# Editing a minibinder against FAM161 homolog famh-136

The target is FAM161 homolog famh-136, from Rhabditida.

Target sequence: MSNSTMEATQMKVKLAVDEMIDDLDKTYLRDMQKSMFQCSARCCDNKKTTRDAVENCVESCNDGMKKAQGYLEKELGGLQDQLSRCAMTCYDKLVQQFGPDVNKYSESQKLSFNEKLDSCVSVCADDHIKLIPAIKKRFAKNT

Starting binder: SKMKKILEKKAKKKYKKKLKKIENKPFETPVKKKLKIFGEFLFKLFLIELRDSIDRLMGKELSEEKFN

Predicted starting complex, target first:
């Protein structure tokens, strides 16, 4: 039914984003992790500093990873915002097609409306999944 | 991770509860609100996955407090 189709659409977008994150882990984030460990090792070289100073030094070695996380949260927020606008456009176009008095639709019209809405939102999802390669390229340039 | 799965389950439960809450309203209201609720749930899933991945690389445990 319509809820199960919309849930399938959510799942394919989630899986595509999960795959993107896994790919970025293997191509970039692990190198950043290696650099973080090397940075942390250097924090331990000066035995005249306090334990708190070493801890603060080690924490600062995470700054690159924290910035990468913030950047990706921004990119994923933008992707979701665009997807949400696309889905609302689907709704608005169907109201133009079916007529403006949405609450007077017959049960047959409601079923057809929801079927077409689910299909349109699925296309929105496919179109936005295609943006993932560009997100990966921008991540590489900004980190 | 174990915490990732717990958070995903809680988010799905909240999502289903929100959908059920609008079930008895006029057709227009549930459809528009359903689209918004779907988007919010999907974005929460994105954040859970991303934060789980990156926090683990930094040796940190994913916590529920990051999602409140």
């Amino acid at each position: 039914m319509s809820n199960s189709t919309m849930e399938a659409t959510q799942m394919k977008v989630k899986l595509a984003v999960d795959e993107m994150i896994d790919d970025l882990d293997k191509t970039y984030l692990r190198d950043m992790q290696k650099s973080m460990f090397q940075c942390s090792a250097r924090c331990c070289d000066n035995k005249k500093t306090t334990r708190d100073a070493v801890e603060n030094c080690v924490e600062s070695c995470n700054d690159g990873m924290k910035k990468a996380q913030g950047y990706l949260e921004k990119e994923l927020g933008g992707l979701q915002d665009q997807l949400s606008r696309c889905a609302m456009t689907c709704y608005d176009k169907l109201v133009q097609q079916f007529g403006p008095d949405v609450n007077k639709y017959s049960e047959s019209q409601k079923l057809s409306f929801n079927e077409k809405l689910d299909s349109c939102v699925s296309v929105c999802a496919d179109d936005h999944i295609k943006l993932i390669p560009a997100i990966k390229k921008r991540f590489a340039k900004n980190t | 991770s174990k915490m990732k799965k717990i958070l995903e389950k809680k988010a799905k439960k909240k999502y289903k509860k929100k959908l059920k809450k609008i079930e008895n309203k006029p057709f227009e209201t549930p459809v528009k609100k359903k689209l918004k609720i779907f988007g919010e749930f999907l974005f929460k899933l994105f954040l859970i996955e991303l934060r789980d991945s990156i926090d683990r690389l930094m040796g940190k445990e994913l916590s529920e407090e990051k999602f409140n």

Every structure and every effect on binding here is a computed estimate, not a laboratory measurement.

## Design 1

What does threonine in place of Ser53, on the binder's second helix, do?

Result: The edit is predicted to strengthen binding. Serine only grazes the target's Ile21, whereas threonine rests against it, probably helped by its extra methyl group. This design becomes the incumbent, the one that further edits build on and are compared with.

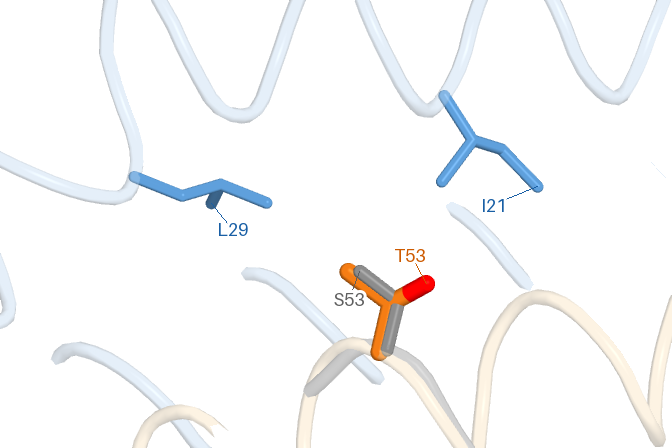
Threonine in place of Ser53 near target Ile21 and Leu29, with the old side chain gray, the new one orange and target residues blue. The close-ups each come from a single predicted structure, whose polar contacts are dashed; only those that persist from model to model count as bonds in the text.

## Design 2

What about methionine in place of loop residue Pro26, with leucine in place of Glu28 and arginine in place of Val31 on the second helix?

Result: Predicted affinity decreases sharply, and the binder cannot be placed reliably. In the incumbent, Pro26 brushes target Asn103, Glu28 meets Val102 and forms a backbone hydrogen bond with Asn103, and Val31 lies against Tyr91. Bulky, charged arginine may suit that last spot poorly, but no edit is isolated.

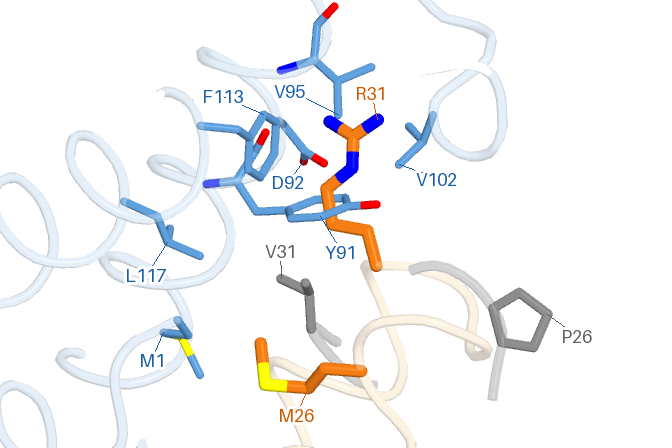
Arginine at 31 and methionine at 26, overlaid on the earlier pose near target Tyr91, Val102 and Phe113.

## Design 3

Does alanine in place of Asp55, on the second helix, matter?

Result: Predicted affinity is about the same. Neither side chain keeps contact with the target, though neighboring Ile54 loses target Leu29. The incumbent stays.

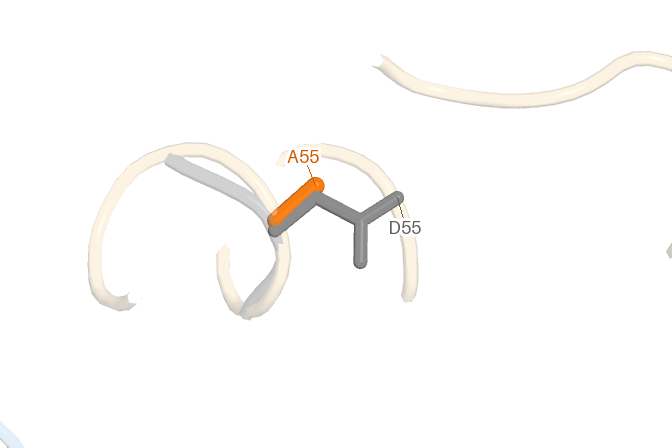
Alanine in place of Asp55, with no target residue near enough to draw.

## Design 4

How does the binder fare with threonine in place of Leu19 on the first helix, plus arginine in place of Lys34 and isoleucine in place of Phe41 on the second?

Result: It is predicted to bind far more weakly. Lys34 touches target Met1 and hydrogen-bonds to its backbone; arginine turns to Asn114 and Asp118 instead. Position 19 loses its faint contact with target Asn3, while Ile41 retains Gln10. Any of the three could be responsible.

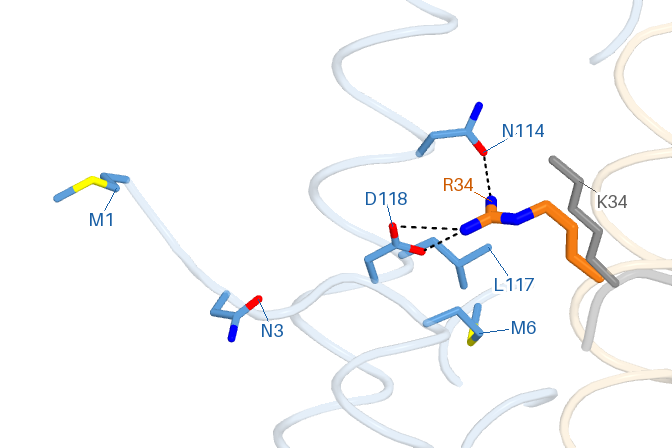
Arginine in place of Lys34, with target Met1, Asn114 and Asp118.

## Design 5

What follows from glutamate in place of Gly39, midway along the second helix?

Result: This is predicted to weaken binding. Glycine skims target Gln80 and Ser84, and glutamate hydrogen-bonds with both, but the binder's Leu42 loses Gln80. There may be too little room here for a long, charged side chain.

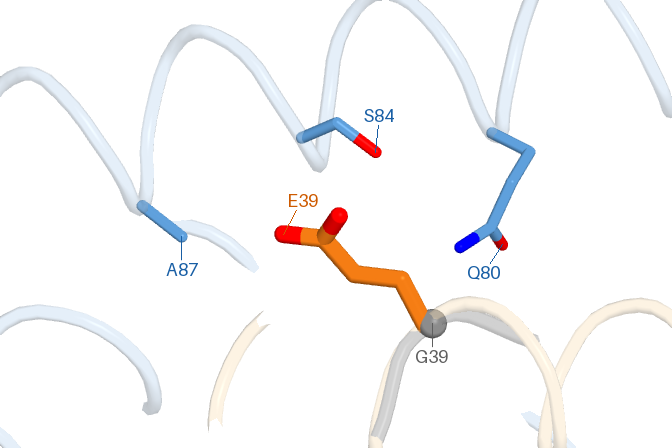
Glutamate in place of Gly39, facing target Gln80, Ser84 and Ala87.

## Design 6

And alanine in place of Lys34 on the same helix?

Result: Predicted affinity decreases greatly, with no dependable placement of the binder. Alanine is presumably too short to reproduce lysine's contact with target Met1.

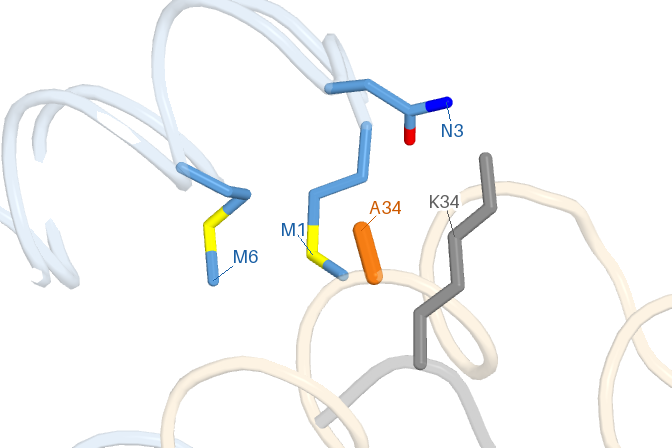
Alanine in place of Lys34, overlaid on the earlier pose beside target Met1, Asn3 and Met6.

## Design 7

What happens with tyrosine in place of Phe38, tyrosine in place of Leu47 and methionine in place of Leu50, all on the second helix?

Result: The design is predicted to bind much more weakly. Phe38 normally covers target Met6, Thr9 and Gln10, both leucines meet Glu73, and Leu50 also reaches Leu72. The binder shifts and no replacement holds a steady contact, perhaps because together they crowd the interface.

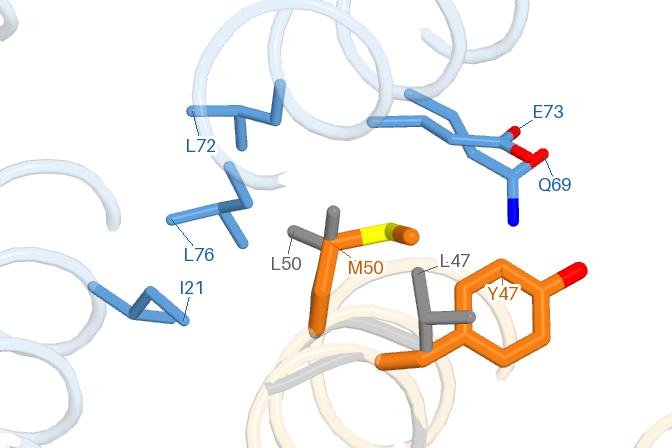
Methionine at 50 and tyrosine at 47, near target Leu72, Glu73 and Leu76.

## Design 8

How about isoleucine in place of Phe46, arginine in place of Glu49 and valine in place of Ile54, again on the second helix?

Result: Predicted affinity hardly moves. Glu49 sits near the like-charged target Asp18, whereas arginine forms salt bridges with Asp18 and Asp22. Meanwhile, the smaller Ile46 gives up target Val13, and Val54 gives up Leu29 and Met65. Gains and losses may cancel. The incumbent stays.

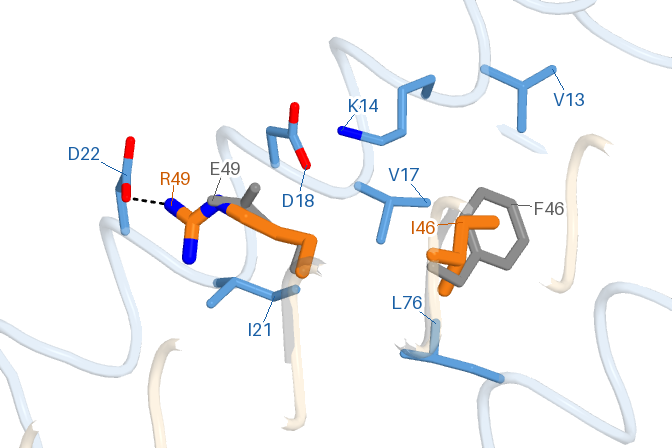
Arginine at 49 and isoleucine at 46, with target Val13, Val17, Asp18 and Asp22.

## Design 9

What is the effect of glycine in place of Phe27, at the start of the second helix?

Result: The edit is predicted to weaken binding severely. The ring nestles among target Val102, Tyr105, Lys110, Phe113 and Asn114. Glycine holds none of them and the binder moves, suggesting that the ring anchors this end.

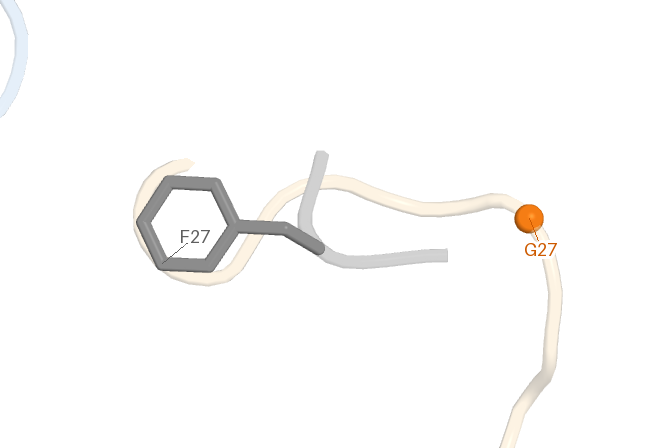
Glycine in place of Phe27, with the old binder overlaid on the new pose and no target residue within drawing range.

## Design 10

What comes of methionine in place of Phe27, glycine in place of Phe38 and methionine in place of Leu45, along the second helix?

Result: Predicted affinity decreases steeply, and the binder's position becomes uncertain. Gone are the ring by target Phe113, the ring by Met6 and the leucine against Lys14. Losing both aromatics is a plausible cause, though the edits cannot be separated.

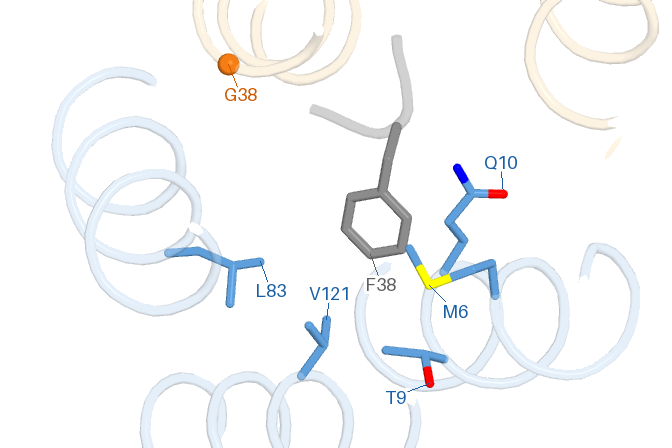
Glycine in place of Phe38, overlaid on the earlier pose near target Met6, Thr9 and Gln10.

## Design 11

What about aspartate in place of Glu8 and isoleucine in place of Leu19 on the first helix, with glutamine in place of Glu28 on the second?

Result: Together they are predicted to weaken binding greatly. The shorter Asp8 lacks the salt bridge to target Lys14, and position 19 skims Met88 instead of Asn3. Gln28 hydrogen-bonds to target Tyr91, but the binder shifts and its Lys32, Leu35 and Leu42 lose contacts. No single edit can be blamed.

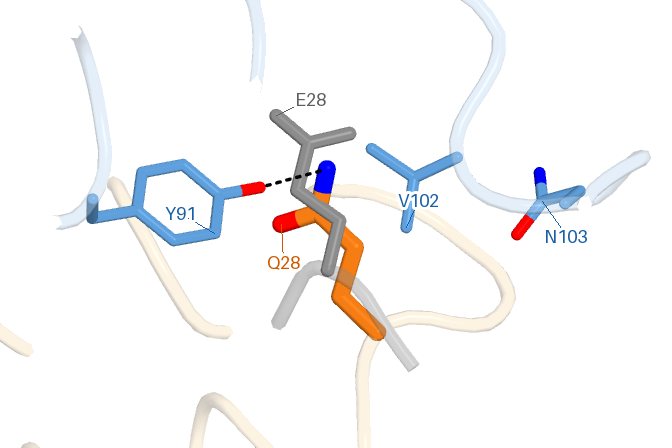
Glutamine in place of Glu28, with target Tyr91, Val102 and Asn103.

## Design 12

Does histidine in place of Glu28, early in the second helix, make a difference?

Result: The design is predicted to bind about as tightly as the incumbent, which stays. Histidine keeps target Val102 and trades the backbone hydrogen bond with Asn103 for ring contact and a hydrogen bond with Tyr91, apparently an even exchange.

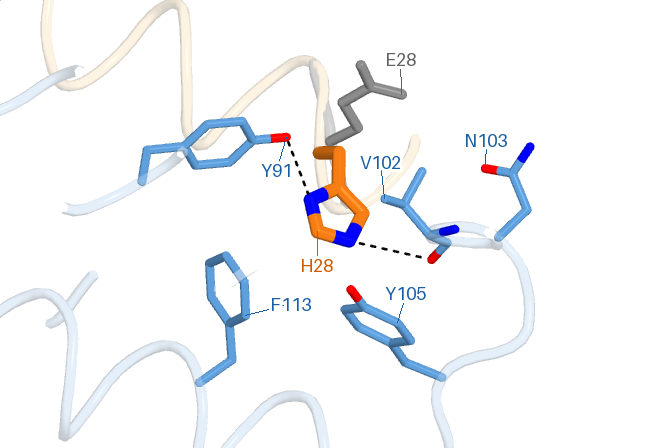
Histidine in place of Glu28, among target Tyr91, Val102 and Asn103.

## Design 13

What does asparagine in place of Glu49, on the second helix, do?

Result: Predicted affinity is essentially unchanged, so the edit is not kept. Asparagine still touches target Ile21 and replaces the charge clash with Asp18 with a hydrogen bond. That clash seems to cost little.

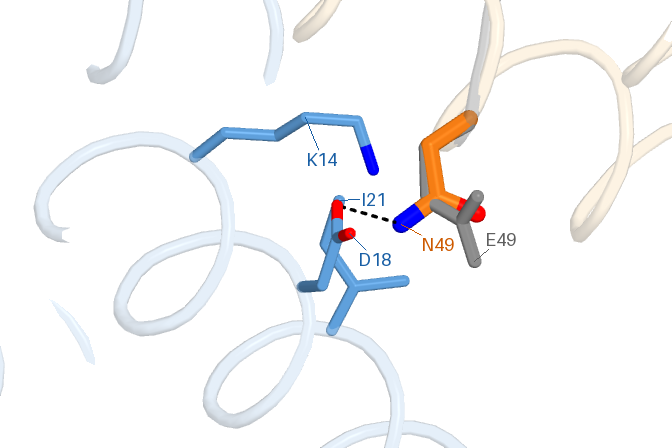
Asparagine in place of Glu49, near target Lys14, Asp18 and Ile21.

## Design 14

How does tyrosine in place of Leu19, on the first helix, fare?

Result: It is predicted to bind far more weakly. Leucine's slight contact with target Asn3 hardly explains this. Tyrosine has no steady partner, and the binder's Glu8 loses target Lys14 while Leu42 loses Gln10 and Val13. The edit may disturb how the binder's helices fit together.

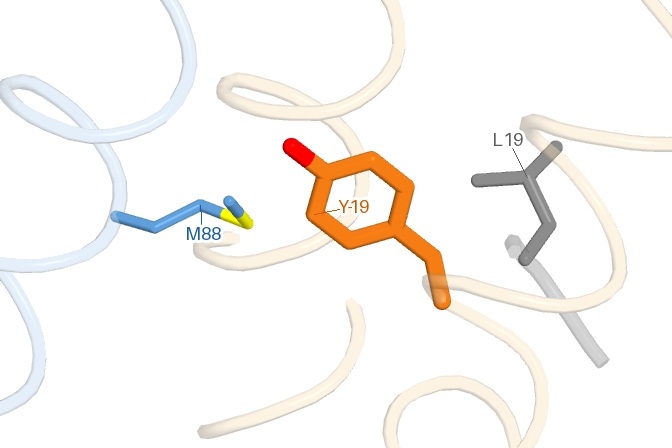
Tyrosine in place of Leu19 near target Met88, with the old binder overlaid on the new pose.

## Design 15

What follows from serine in place of Glu8 on the first helix, with asparagine in place of Phe43 and phenylalanine in place of Glu49 on the second?

Result: Predicted affinity decreases. Ser8 cannot form the salt bridge to target Lys14. Phe43 covers target Leu76, Gly77 and Gln80, but asparagine merely brushes Gln80, and Phe49 only skims Asp18. Reduced nonpolar contact may contribute, though the edits are not separated.

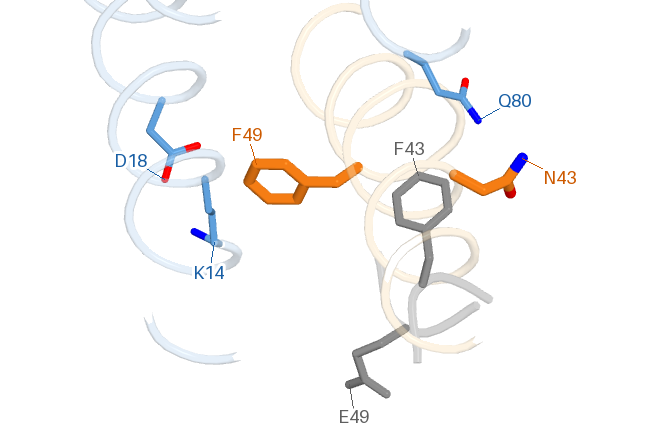
Phenylalanine at 49 and asparagine at 43 near target Lys14, Asp18 and Gln80, with the old binder overlaid on the new pose.

## Design 16

What happens with leucine in place of loop residue Lys25, plus lysine in place of Pro30 and histidine in place of Arg51 on the second helix?

Result: This design is predicted to bind much more tightly and becomes the incumbent. The contacts do not explain why. Positions 25 and 30 have no steady target partner before or after, and His51 hydrogen-bonds to target Glu73, where arginine forms a salt bridge. Removing proline might steady the helix, but the credit belongs to the set.

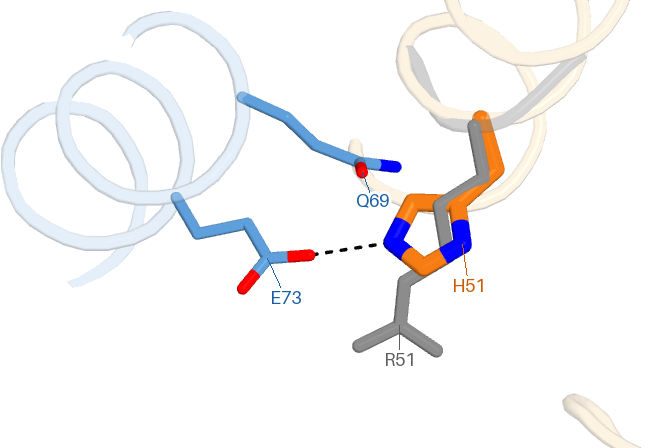
Histidine in place of Arg51, with target Gln69 and Glu73.

## Design 17

What about leucine in place of Lys34 on the second helix?

Result: Predicted affinity stays about level, and lysine is retained. Both side chains lie against target Met1. Alongside the alanine result, on an earlier incumbent, this suggests that reach matters more than charge.

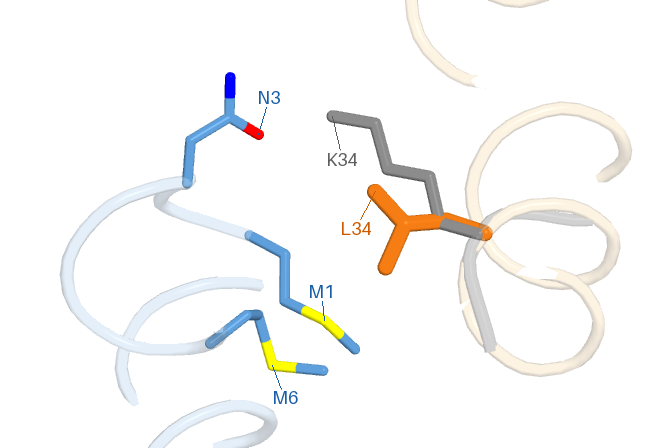
Leucine in place of Lys34, beside target Met1, Asn3 and Met6.

## Design 18

What does tyrosine in place of Phe38, on the second helix, do alone?

Result: The design is predicted to bind about as tightly, and the incumbent stays. The ring keeps target Met6 and Gln10, exchanges Thr9 and Val121 for Met1, and gains a hydrogen bond to Asn3. Either aromatic seems to fit this incumbent.

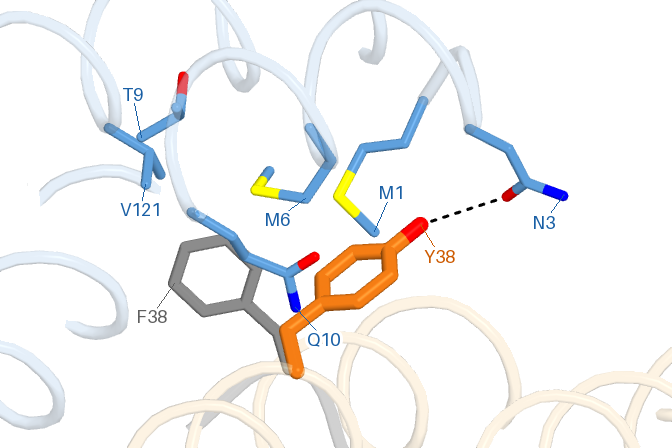
Tyrosine in place of Phe38, among target Met1, Asn3, Met6 and Gln10.

## Design 19

Does isoleucine in place of Leu45, on the second helix, matter?

Result: Predicted affinity changes little, and leucine stays. Both rest against target Lys14, whose long carbon stem apparently accepts either shape.

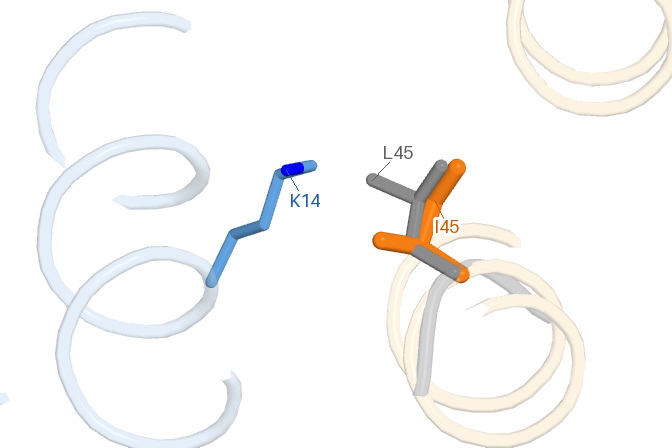
Isoleucine in place of Leu45, next to target Lys14.

## What the target wants

Design 16 is the best overall, predicted to bind far more tightly than the start. It carries Leu25, Lys30, His51 and Thr53.

Final binder: SKMKKILEKKAKKKYKKKLKKIENLPFETKVKKKLKIFGEFLFKLFLIELHDTIDRLMGKELSEEKFN

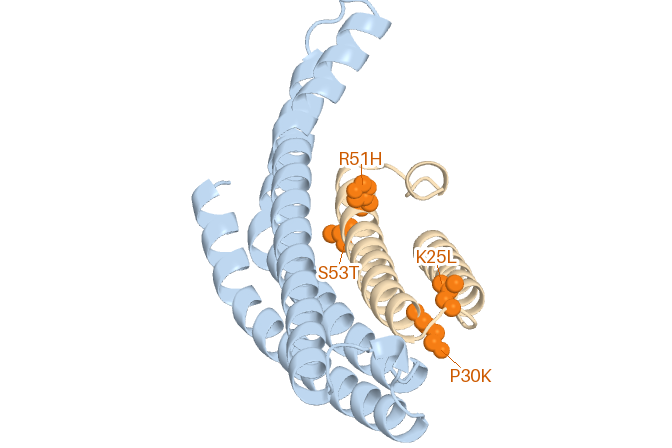
The final complex, with the target pale blue, the binder pale orange and side chains that differ from the start as orange spheres.

The predictions favor a long helix with a largely nonpolar face. The binder's Phe27 supplies a large ring near target Phe113, position 34 needs enough length to meet Met1, and position 38 suits an aromatic by Met6 and Gln10. Binder Leu42, Phe43, Phe46 and Leu50 cover the middle, around target Val13, Val17, Leu72 and Leu76. Thr53 meets target Ile21, while Ile54, Leu57 and Met58 gather around target Met65. Most of these are not tested singly.

Binder positions 28, 45, 49 and 55 tolerate some variation. The predictions favor keeping Leu25, Lys30 and His51 together, and avoiding glycine at 27, alanine at 34, glutamate at 39 and tyrosine at 19. Extra hydrogen bonds or salt bridges do not by themselves ensure higher predicted affinity.